Fitting an antibody to the RelE toxin of Dialister

How does an antibody grip a surface that mixes opposite charges with polar groups and a few greasy patches? This site on the addiction module toxin RelE sets helical lysines near glutamates and an asparagine, with the start of the chain close by. A binder has to pair the charges, satisfy hydrogen bonds and cover exposed carbon all at once.

The target's sequence is: MYSVVFEKQAIKQLSKISKIGQLQIKKLITKIENAENPRYIGKALTHNLKGFWRYRAGDYRVICEIKDDKCIVVVINIGNRREIYDRV

The starting antibody's heavy and light variable domains are: VH: EVKLLESGGGLVKPGGSLKLSCTASGITFSRYGMSWVRQIPEKRLEWVASISRDGNTYYPDSVAGRFTISRDNVRNILYLQMSSLRSEDTALYYCARHKKFDYWGQGTLVTVSS VL: DIVMTQAAFSNPVTLGTSASISCRSTKSIEEKNGFPLLYWYLQKPGQSPQLLIYQTEFRHSGVPNRFSSSGSGTDFTLRISRVEAEDVGVYYCAQREGNRYTFGGGTKLEIK

In silico complex, binder last:
């Protein structure tokens, strides 16, 4: 199982999201932490975001990097689906 | 397919010692914590030891100082060294994957009796 | 020390109807990500326990959606809709506090 950690900008982004959005993201984080392989519930990104993974929580998207050697998933960005790719 | 198989159970006198083994296959053993959970017939389950993937160990007061959990990440074997055994340690001993116990072995029976 | 309490037997149920199993603790269950670290296991006759629910409301992979659970604080409930013969067995709740675990005494599901 993988541990989920947040970069500083992702912590800030989470704190600005509605309580309903925060709950959706917390449910996603719980599922990621308990997945056999976190890749199974996400989508590999391509082109300029190759090496990153995208997850969905309601209208929000969560961009992560998976570090298998440490068994961690690093949350890099959280945002709505229209804005998330501009910030990565 | 994940498989956990316990062995090393048997009959032992009070005050005696016994070492249990659990072989793991179908997982990357070194990436996961492991636990021992015991079940006394017709009674509740009791957690008795855990070891993190980094080697940190945890025990309840009922077995602390008497039981030692360890692991061999090369051979994919989990161990439980039991010492100063008491009649109340009589149980079926399972190995299970820490933290949510999503995989269990079939158990190995330890009987502590005069 | 935290104590997890379950009734030893459920009220008997008719196949195809719903069952509820209660689990209570002597203190509030530790949370992670806002979800109590409370787990449900089923032990079918002659088998090892199997995970059903983790962190109060999350179904383990492969568990049918007729199993659900909810609760907070000290009171938790497992619900089984449309009970089937294969659901017979003993249901255990367990809590995790840090890296320490406490199991309830188990509740045997009975079919009429």
């Amino acid at each position: 199982m993988y541990s989920v950690v947040f970069e500083k900008q992702a912590i800030k982004q989470l704190s600005k999201i509605s309580k309903i959005g925060q709950l959706q993201i917390k449910k996603l984080i719980t599922k990621i932490e308990n997945a056999e392989n976190p890749r199974y519930i996400g989508k590999a990104l391509t082109h300029n975001l190759k090496g990153f993974w995208r997850y969905r929580a309601g209208d929000y998207r969560v961009i992560c990097e998976i570090k298998d050697d440490k068994c961690i998933v690093v949350v890099i960005n959280i945002g709505n689906r229209r804005e998330i790719y501009d910030r990565v | 397919e994940v498989k956990l198989l316990e062995s090393g159970g048997g009959l032992v006198k009070p005050g005696g010692s016994l070492k249990l083994s659990c072989t793991a296959s179908g997982i990357t053993f070194s990436r996961y914590g492991m636990s021992w959970v015991r079940q006394i017939p017709e009674k509740r389950l009791e957690w008795v030891a855990s070891i993190s993937r980094d080697g940190n160990t945890y025990y309840p007061d009922s077995v602390a100082g008497r039981f030692t959990i360890s692991r061999d990440n090369v051979r994919n074997i989990l161990y439980l060294q039991m010492s100063s055994l008491r009649s109340e340690d009589t149980a079926l001993y399972y190995c299970a994957r820490h933290k949510k116990f999503d995989y269990w072995g079939q158990g190995t029976l330890v009987t502590v009796s005069s | 020390d935290i104590v997890m309490t379950q009734a030893a037997f459920s009220n008997p149920v008719t196949l195809g109807t719903s069952a509820s199993i209660s689990c209570r603790s002597t203190k509030s269950i530790e949370e992670k990500n806002g979800f109590p670290l409370l787990y449900w296991y089923l032990q079918k006759p002659g088998q090892s326990p199997q995970l059903l629910i983790y962190q109060t409301e999350f179904r383990h992979s492969g568990v049918p959606n007729r199993f659900s659970s909810s609760g907070s604080g000290t009171d938790f409930t497992l619900r089984i809709s449309r009970v089937e013969a294969e659901d017979v067995g003993v249901y255990y709740c367990a809590q995790r506090e840090g890296n320490r675990y406490t199991f309830g005494g188990g509740t045997k599901l009975e079919i009429k």

Residues are numbered sequentially along each chain, rather than by an antibody convention. All structures and outcomes here come from computation, and none from experiment. Each candidate is built on, and compared with, the current lead, which at first is the starting design.

What is the impact of heavy K100N on binding strength? Predicted strength drops sharply. In the third heavy loop, the lysine hydrogen bonds to the backbone of target N34, whereas the asparagine version has no reliable placement on the target. The shorter, uncharged side chain may be unable to reach that backbone.

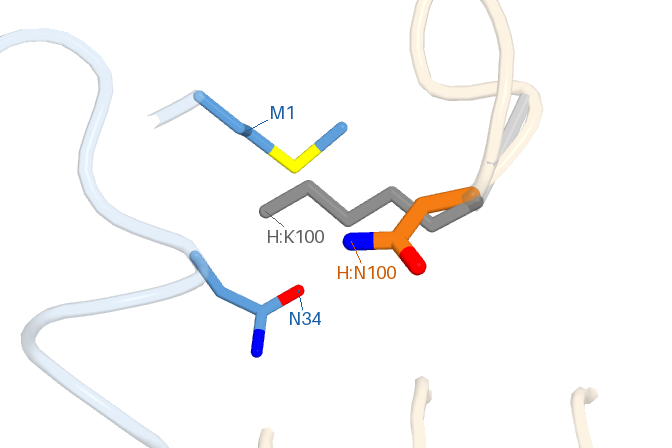
Heavy K100N is overlaid on the earlier pose near target M1 and N34, with the old side chain gray, the new one orange and target residues blue. Throughout, dashed lines are the polar contacts of just the one model drawn; the description keeps to bonds found in a majority of the models.

Does light F58L undermine what the current lead does well? Yes, predicted binding suffers badly. This phenylalanine in the second light loop lies against target K27, T30 and K31, and with leucine no dependable complex emerges. Lysines have long carbon stems, which a flat ring probably covers better than a smaller, branched group does.

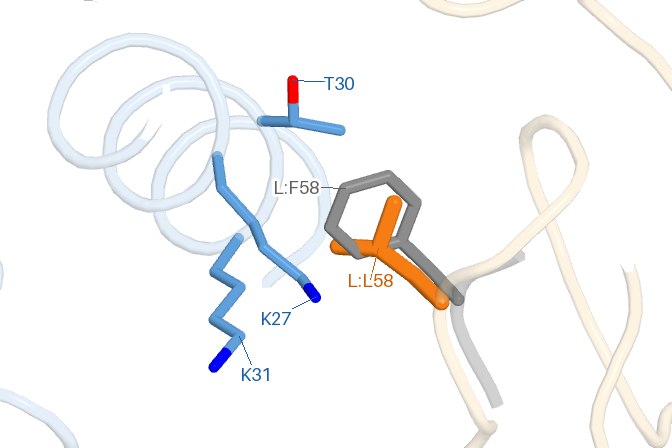
Light F58L is shown with target K27, T30 and K31.

What is the likely effect of heavy R31K? Likely no real change, so the lead stays. From the first heavy loop, arginine only grazes target Y2, D68 and C71, and lysine just brushes target M1. Trading one lightly engaged positive side chain for another seems to matter little.

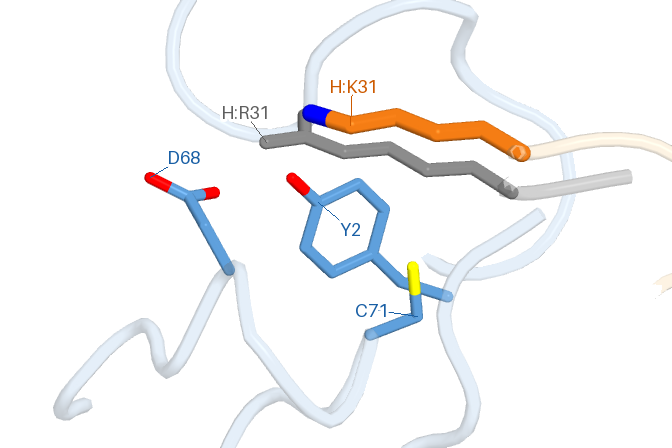
Heavy R31K is shown with target Y2, D68 and C71.

How does light I29V + E30Q compare with the current lead? It outperforms it in predicted affinity and becomes the lead. Neither position in the first light loop holds a steady target contact, before or after, so contacts do not explain the gain. Trimming a side chain and removing a charge might help the loop settle, but the two swaps cannot be judged separately.

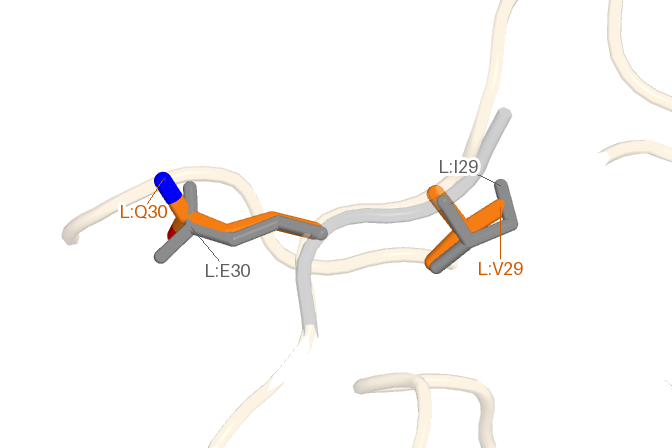
Light I29V + E30Q is shown with no target residue near enough to draw.

How does heavy R53S + light F58L affect binding strength? It falls steeply in the prediction. Heavy R53, in the second heavy loop, bonds to the backbone of target K70 and rests on target C71, a reach serine is unlikely to match. The candidate has no credible pose, but light F58L did that alone, so the cost of the serine is unknown.

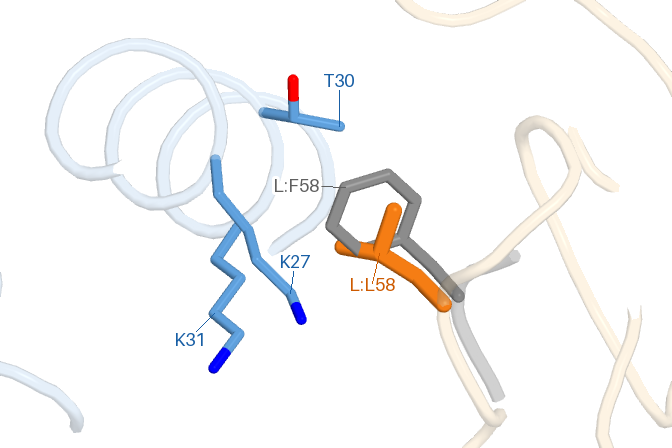
Light F58L is shown beside target K27, T30 and K31.

Does heavy G33A + light N33G undermine the current lead? Yes, the expected loss is large, and the binding position becomes uncertain. Light N33 hydrogen bonds to target T30 and E33, and glycine has no side chain to do so. Heavy G33 makes no steady contact, though an added methyl could disturb its loop. Either swap may contribute.

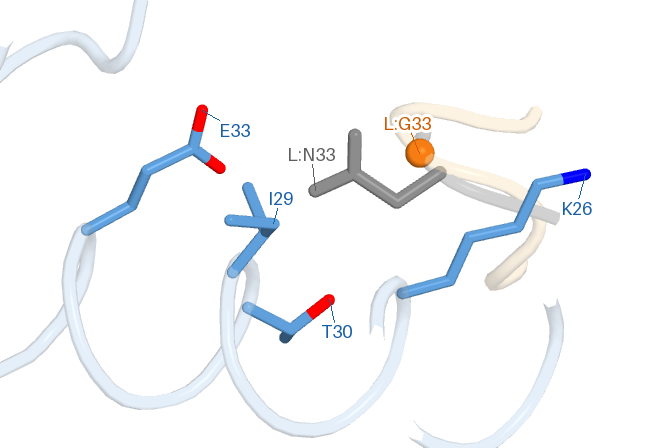
Light N33G is overlaid on the earlier pose near target K26, I29, T30 and E33.

What is the likely effect of light Q55E + E57Q + F58L? Likely a heavy loss of binding, with no trustworthy pose. In the lead, light Q55 hydrogen bonds to target N34 and light E57 forms a salt bridge with target K27. The swaps move the negative charge away from its partner's position, but the damaging leucine is present too, so that move cannot be judged.

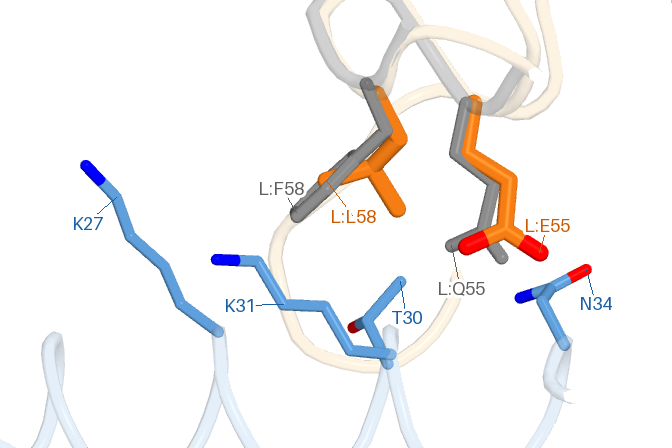
Light F58L and Q55E are overlaid on the earlier pose near target K27, T30, K31 and N34.

How does light K32R compare with the current lead? It has better predicted affinity and takes over, keeping light V29 and Q30. Both lysine and arginine form a salt bridge with target E33. Arginine's flat tip offers several hydrogen bond donors, which may hold the same carboxylate in a better geometry.

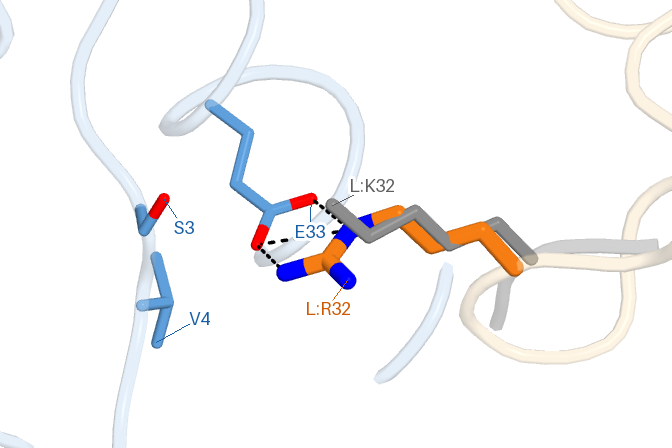
Light K32R is shown with target S3, V4 and E33.

What does heavy K99S + light F35L + F58G do to binding strength? Computed strength plunges, and no convincing complex remains. Heavy K99 only skims target M1, but light F35 covers target L23, K26 and K27, next to the patch under light F58. Losing both rings plausibly strips much of the helix's cover, though no swap is isolated here.

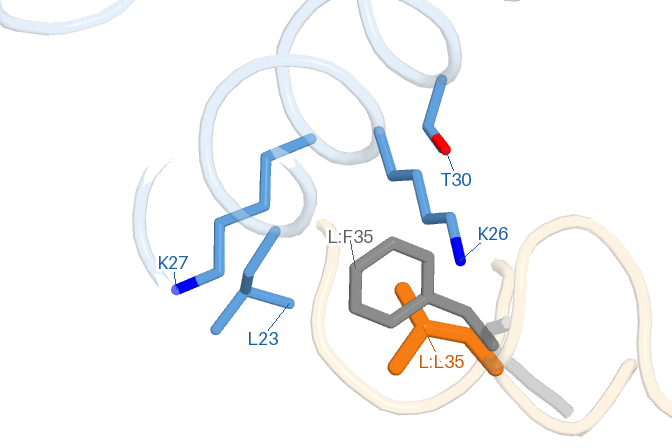
Light F35L is overlaid on the earlier pose near target L23, K26, K27 and T30.

Does light Y54L undermine the current lead? Yes, it severely weakens predicted binding. This framework tyrosine sits against target N34, and the leucine version cannot be placed with confidence. A broad ring probably supports the asparagine in a way leucine cannot, so even a residue outside the loops can matter.

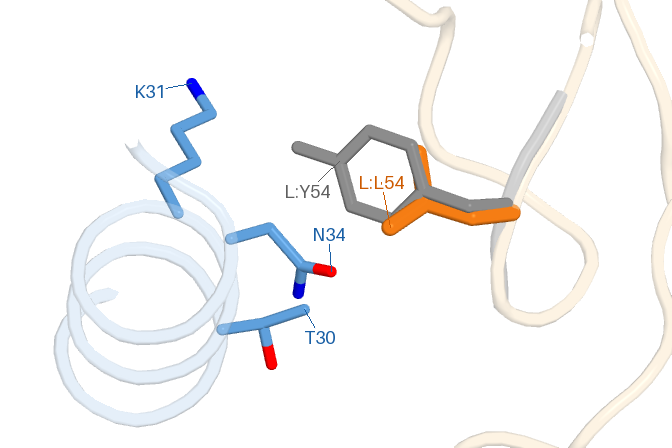
Light Y54L is overlaid on the earlier pose near target T30, K31 and N34.

What is the likely effect of heavy R97K + light F58Y? Likely a major loss of binding, with the pose left unresolved. Heavy R97 forms a salt bridge with target E36, and lysine keeps the charge but changes its reach. Tyrosine keeps the ring over target K27, T30 and K31 but adds a hydroxyl. Both swaps look mild, and either or both could be responsible.

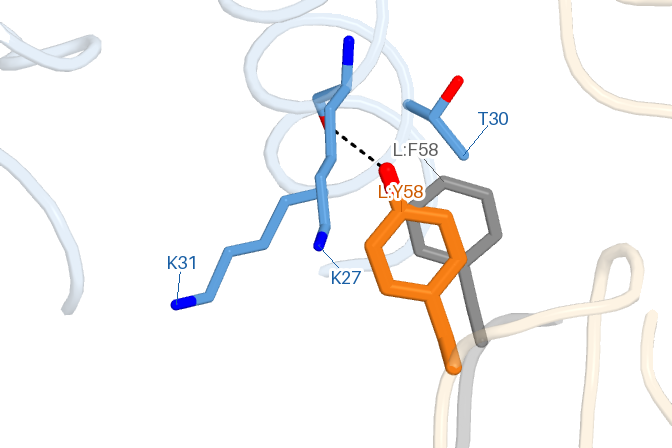
Light F58Y is shown with target K27, T30 and K31.

How does heavy Y103N + light Y54R compare with the current lead? It falls far short in predicted affinity and finds no secure placement. Heavy Y103 has no steady target contact, while light Y54 again gives up its ring beside target N34. That fits the earlier leucine result, although the heavy swap might also unsettle its own loop.

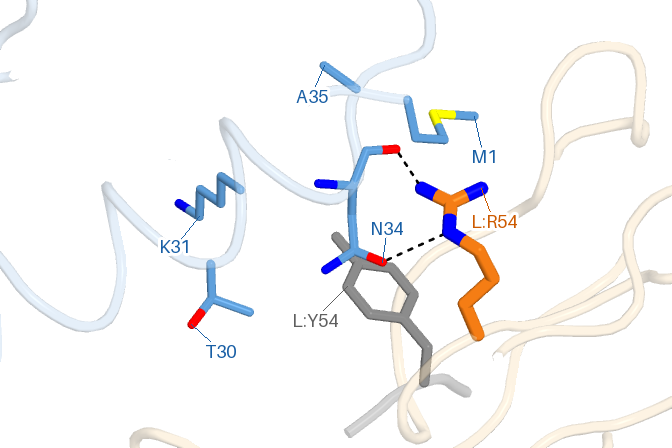
Light Y54R is shown with target M1, T30, K31, N34 and A35.

What is the impact of heavy R31M + light R32F + N33L? Predicted binding strength decreases greatly, leaving no reliable pose. In this lead, heavy R31 hydrogen bonds to target Y2, light R32 pairs with target E33, and light N33 bonds to target T30 and E33. All three replacements are nonpolar, which probably leaves those polar groups without partners.

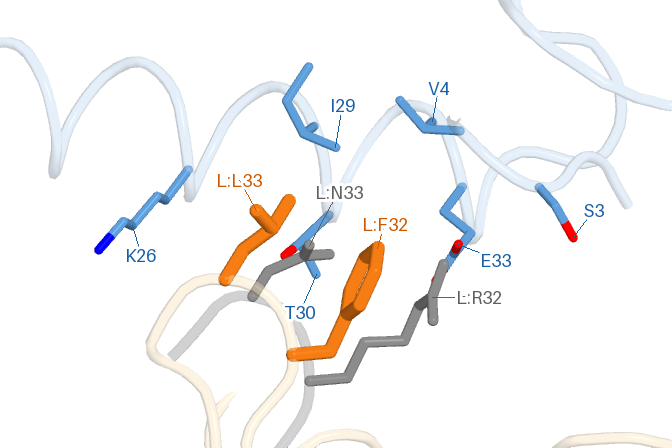
Light N33L and R32F are shown with target S3, V4, K26, I29, T30 and E33.

Does heavy Y32F + K100R + light N33S undermine the current lead? Yes, modelled binding is far weaker. Heavy F32 rests on target M1 but lacks the hydroxyl that bonded to target E36. Light S33 merely grazes target K26, I29 and T30, losing the bonds to T30 and E33. Heavy R100 keeps the backbone bond to target N34 and packs against target M1 and N34. The lost hydrogen bonds may outweigh the added packing, though the blame cannot be divided.

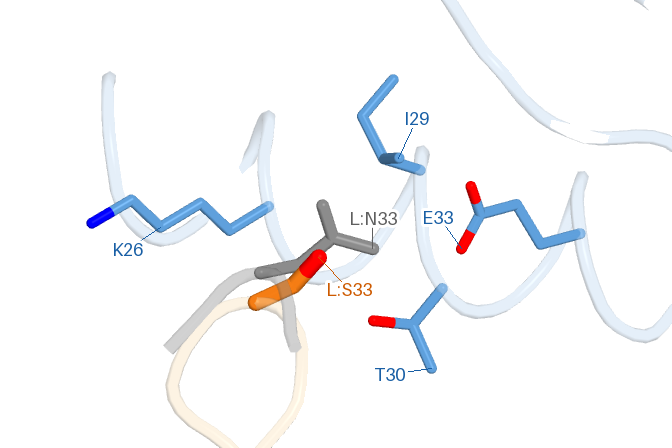
Light N33S is shown with target K26, I29, T30 and E33.

What is the likely effect of heavy H98N + F101L + light N99D? Likely a gain in binding, and this candidate becomes the lead. None of these third-loop positions steadily touches the target, before or after. Elsewhere, heavy R31 now packs against target C71, heavy Y32 meets target M1, and heavy R53 bonds to the backbone of target M1. Together the swaps may adjust how the contacting loops sit.

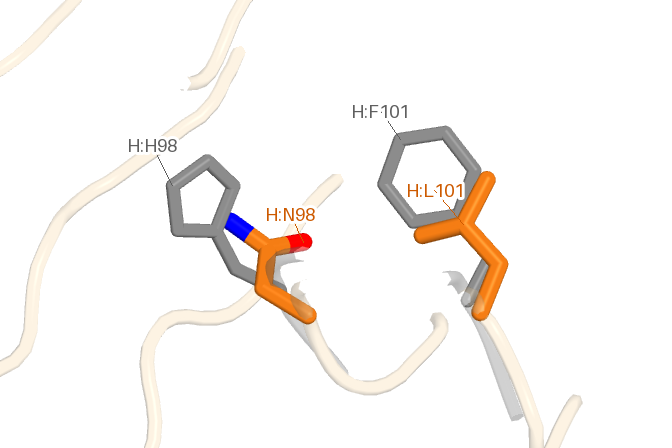
Heavy H98N and F101L are shown with no target residue near enough to draw.

How does heavy R53L + light R32K + F58E compare with the current lead? Its predicted affinity is much lower, and its pose is uncertain. Leucine's side chain cannot supply heavy R53's bond to the backbone of target M1, and lysine undoes the earlier improvement at target E33. Glutamate might seem suited to target K27 and K31, but it removes the ring that covers them. Any of the three could contribute.

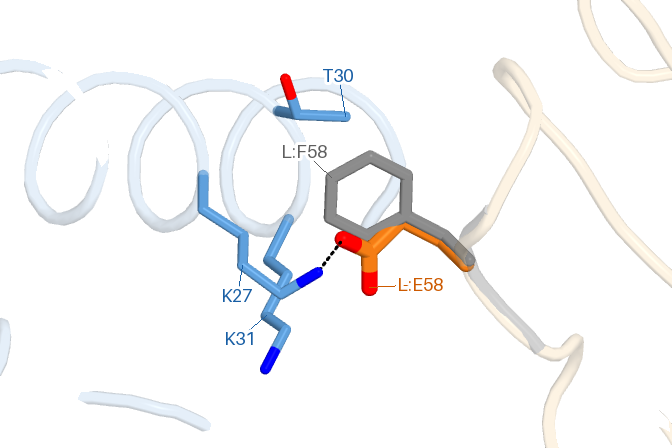
Light F58E is shown with target K27, T30 and K31.

The best design therefore carries heavy H98N + F101L and light I29V + E30Q + K32R + N99D. It is predicted to bind far better than the start, with a confidently modelled interface.

Its sequence is: VH: EVKLLESGGGLVKPGGSLKLSCTASGITFSRYGMSWVRQIPEKRLEWVASISRDGNTYYPDSVAGRFTISRDNVRNILYLQMSSLRSEDTALYYCARNKKLDYWGQGTLVTVSS VL: DIVMTQAAFSNPVTLGTSASISCRSTKSVQERNGFPLLYWYLQKPGQSPQLLIYQTEFRHSGVPNRFSSSGSGTDFTLRISRVEAEDVGVYYCAQREGDRYTFGGGTKLEIK

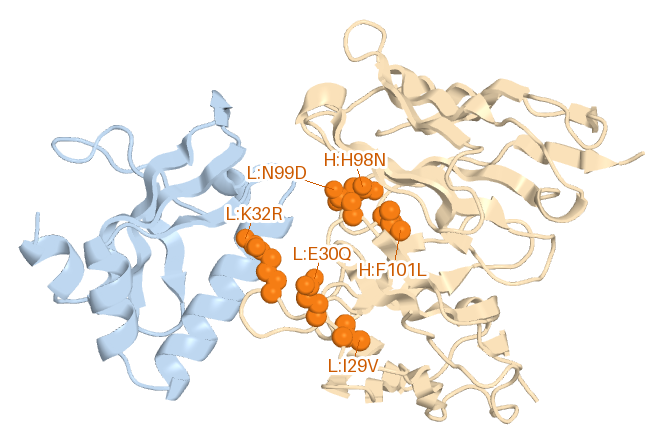
The final complex shows the target in pale blue, the binder in pale orange and side chains that differ from the start as orange spheres.

So what does this target want? The predictions favor aromatic rings at light F58, over target K27, T30 and K31, and at light Y54, against target N34. They favor the long, positive heavy K100 at the backbone of target N34, and arginine over lysine at light 32, facing target E33. Single swaps support each of these.

Less directly, they favor keeping the ring of light F35 over target L23, K26 and K27, along with the polar partners: light N33 for target E33, light Q55 for target N34, light E57 for target K27, and heavy Y32 and R97 for target E36. Heavy R31 and R53 hold the patch around target M1 and C71. The changes to avoid are replacing contact rings with leucine, shortening hydrogen bonding side chains and putting nonpolar groups opposite the glutamates. Predicted gains come instead from refining an existing salt bridge and altering loop residues that make no steady contact themselves.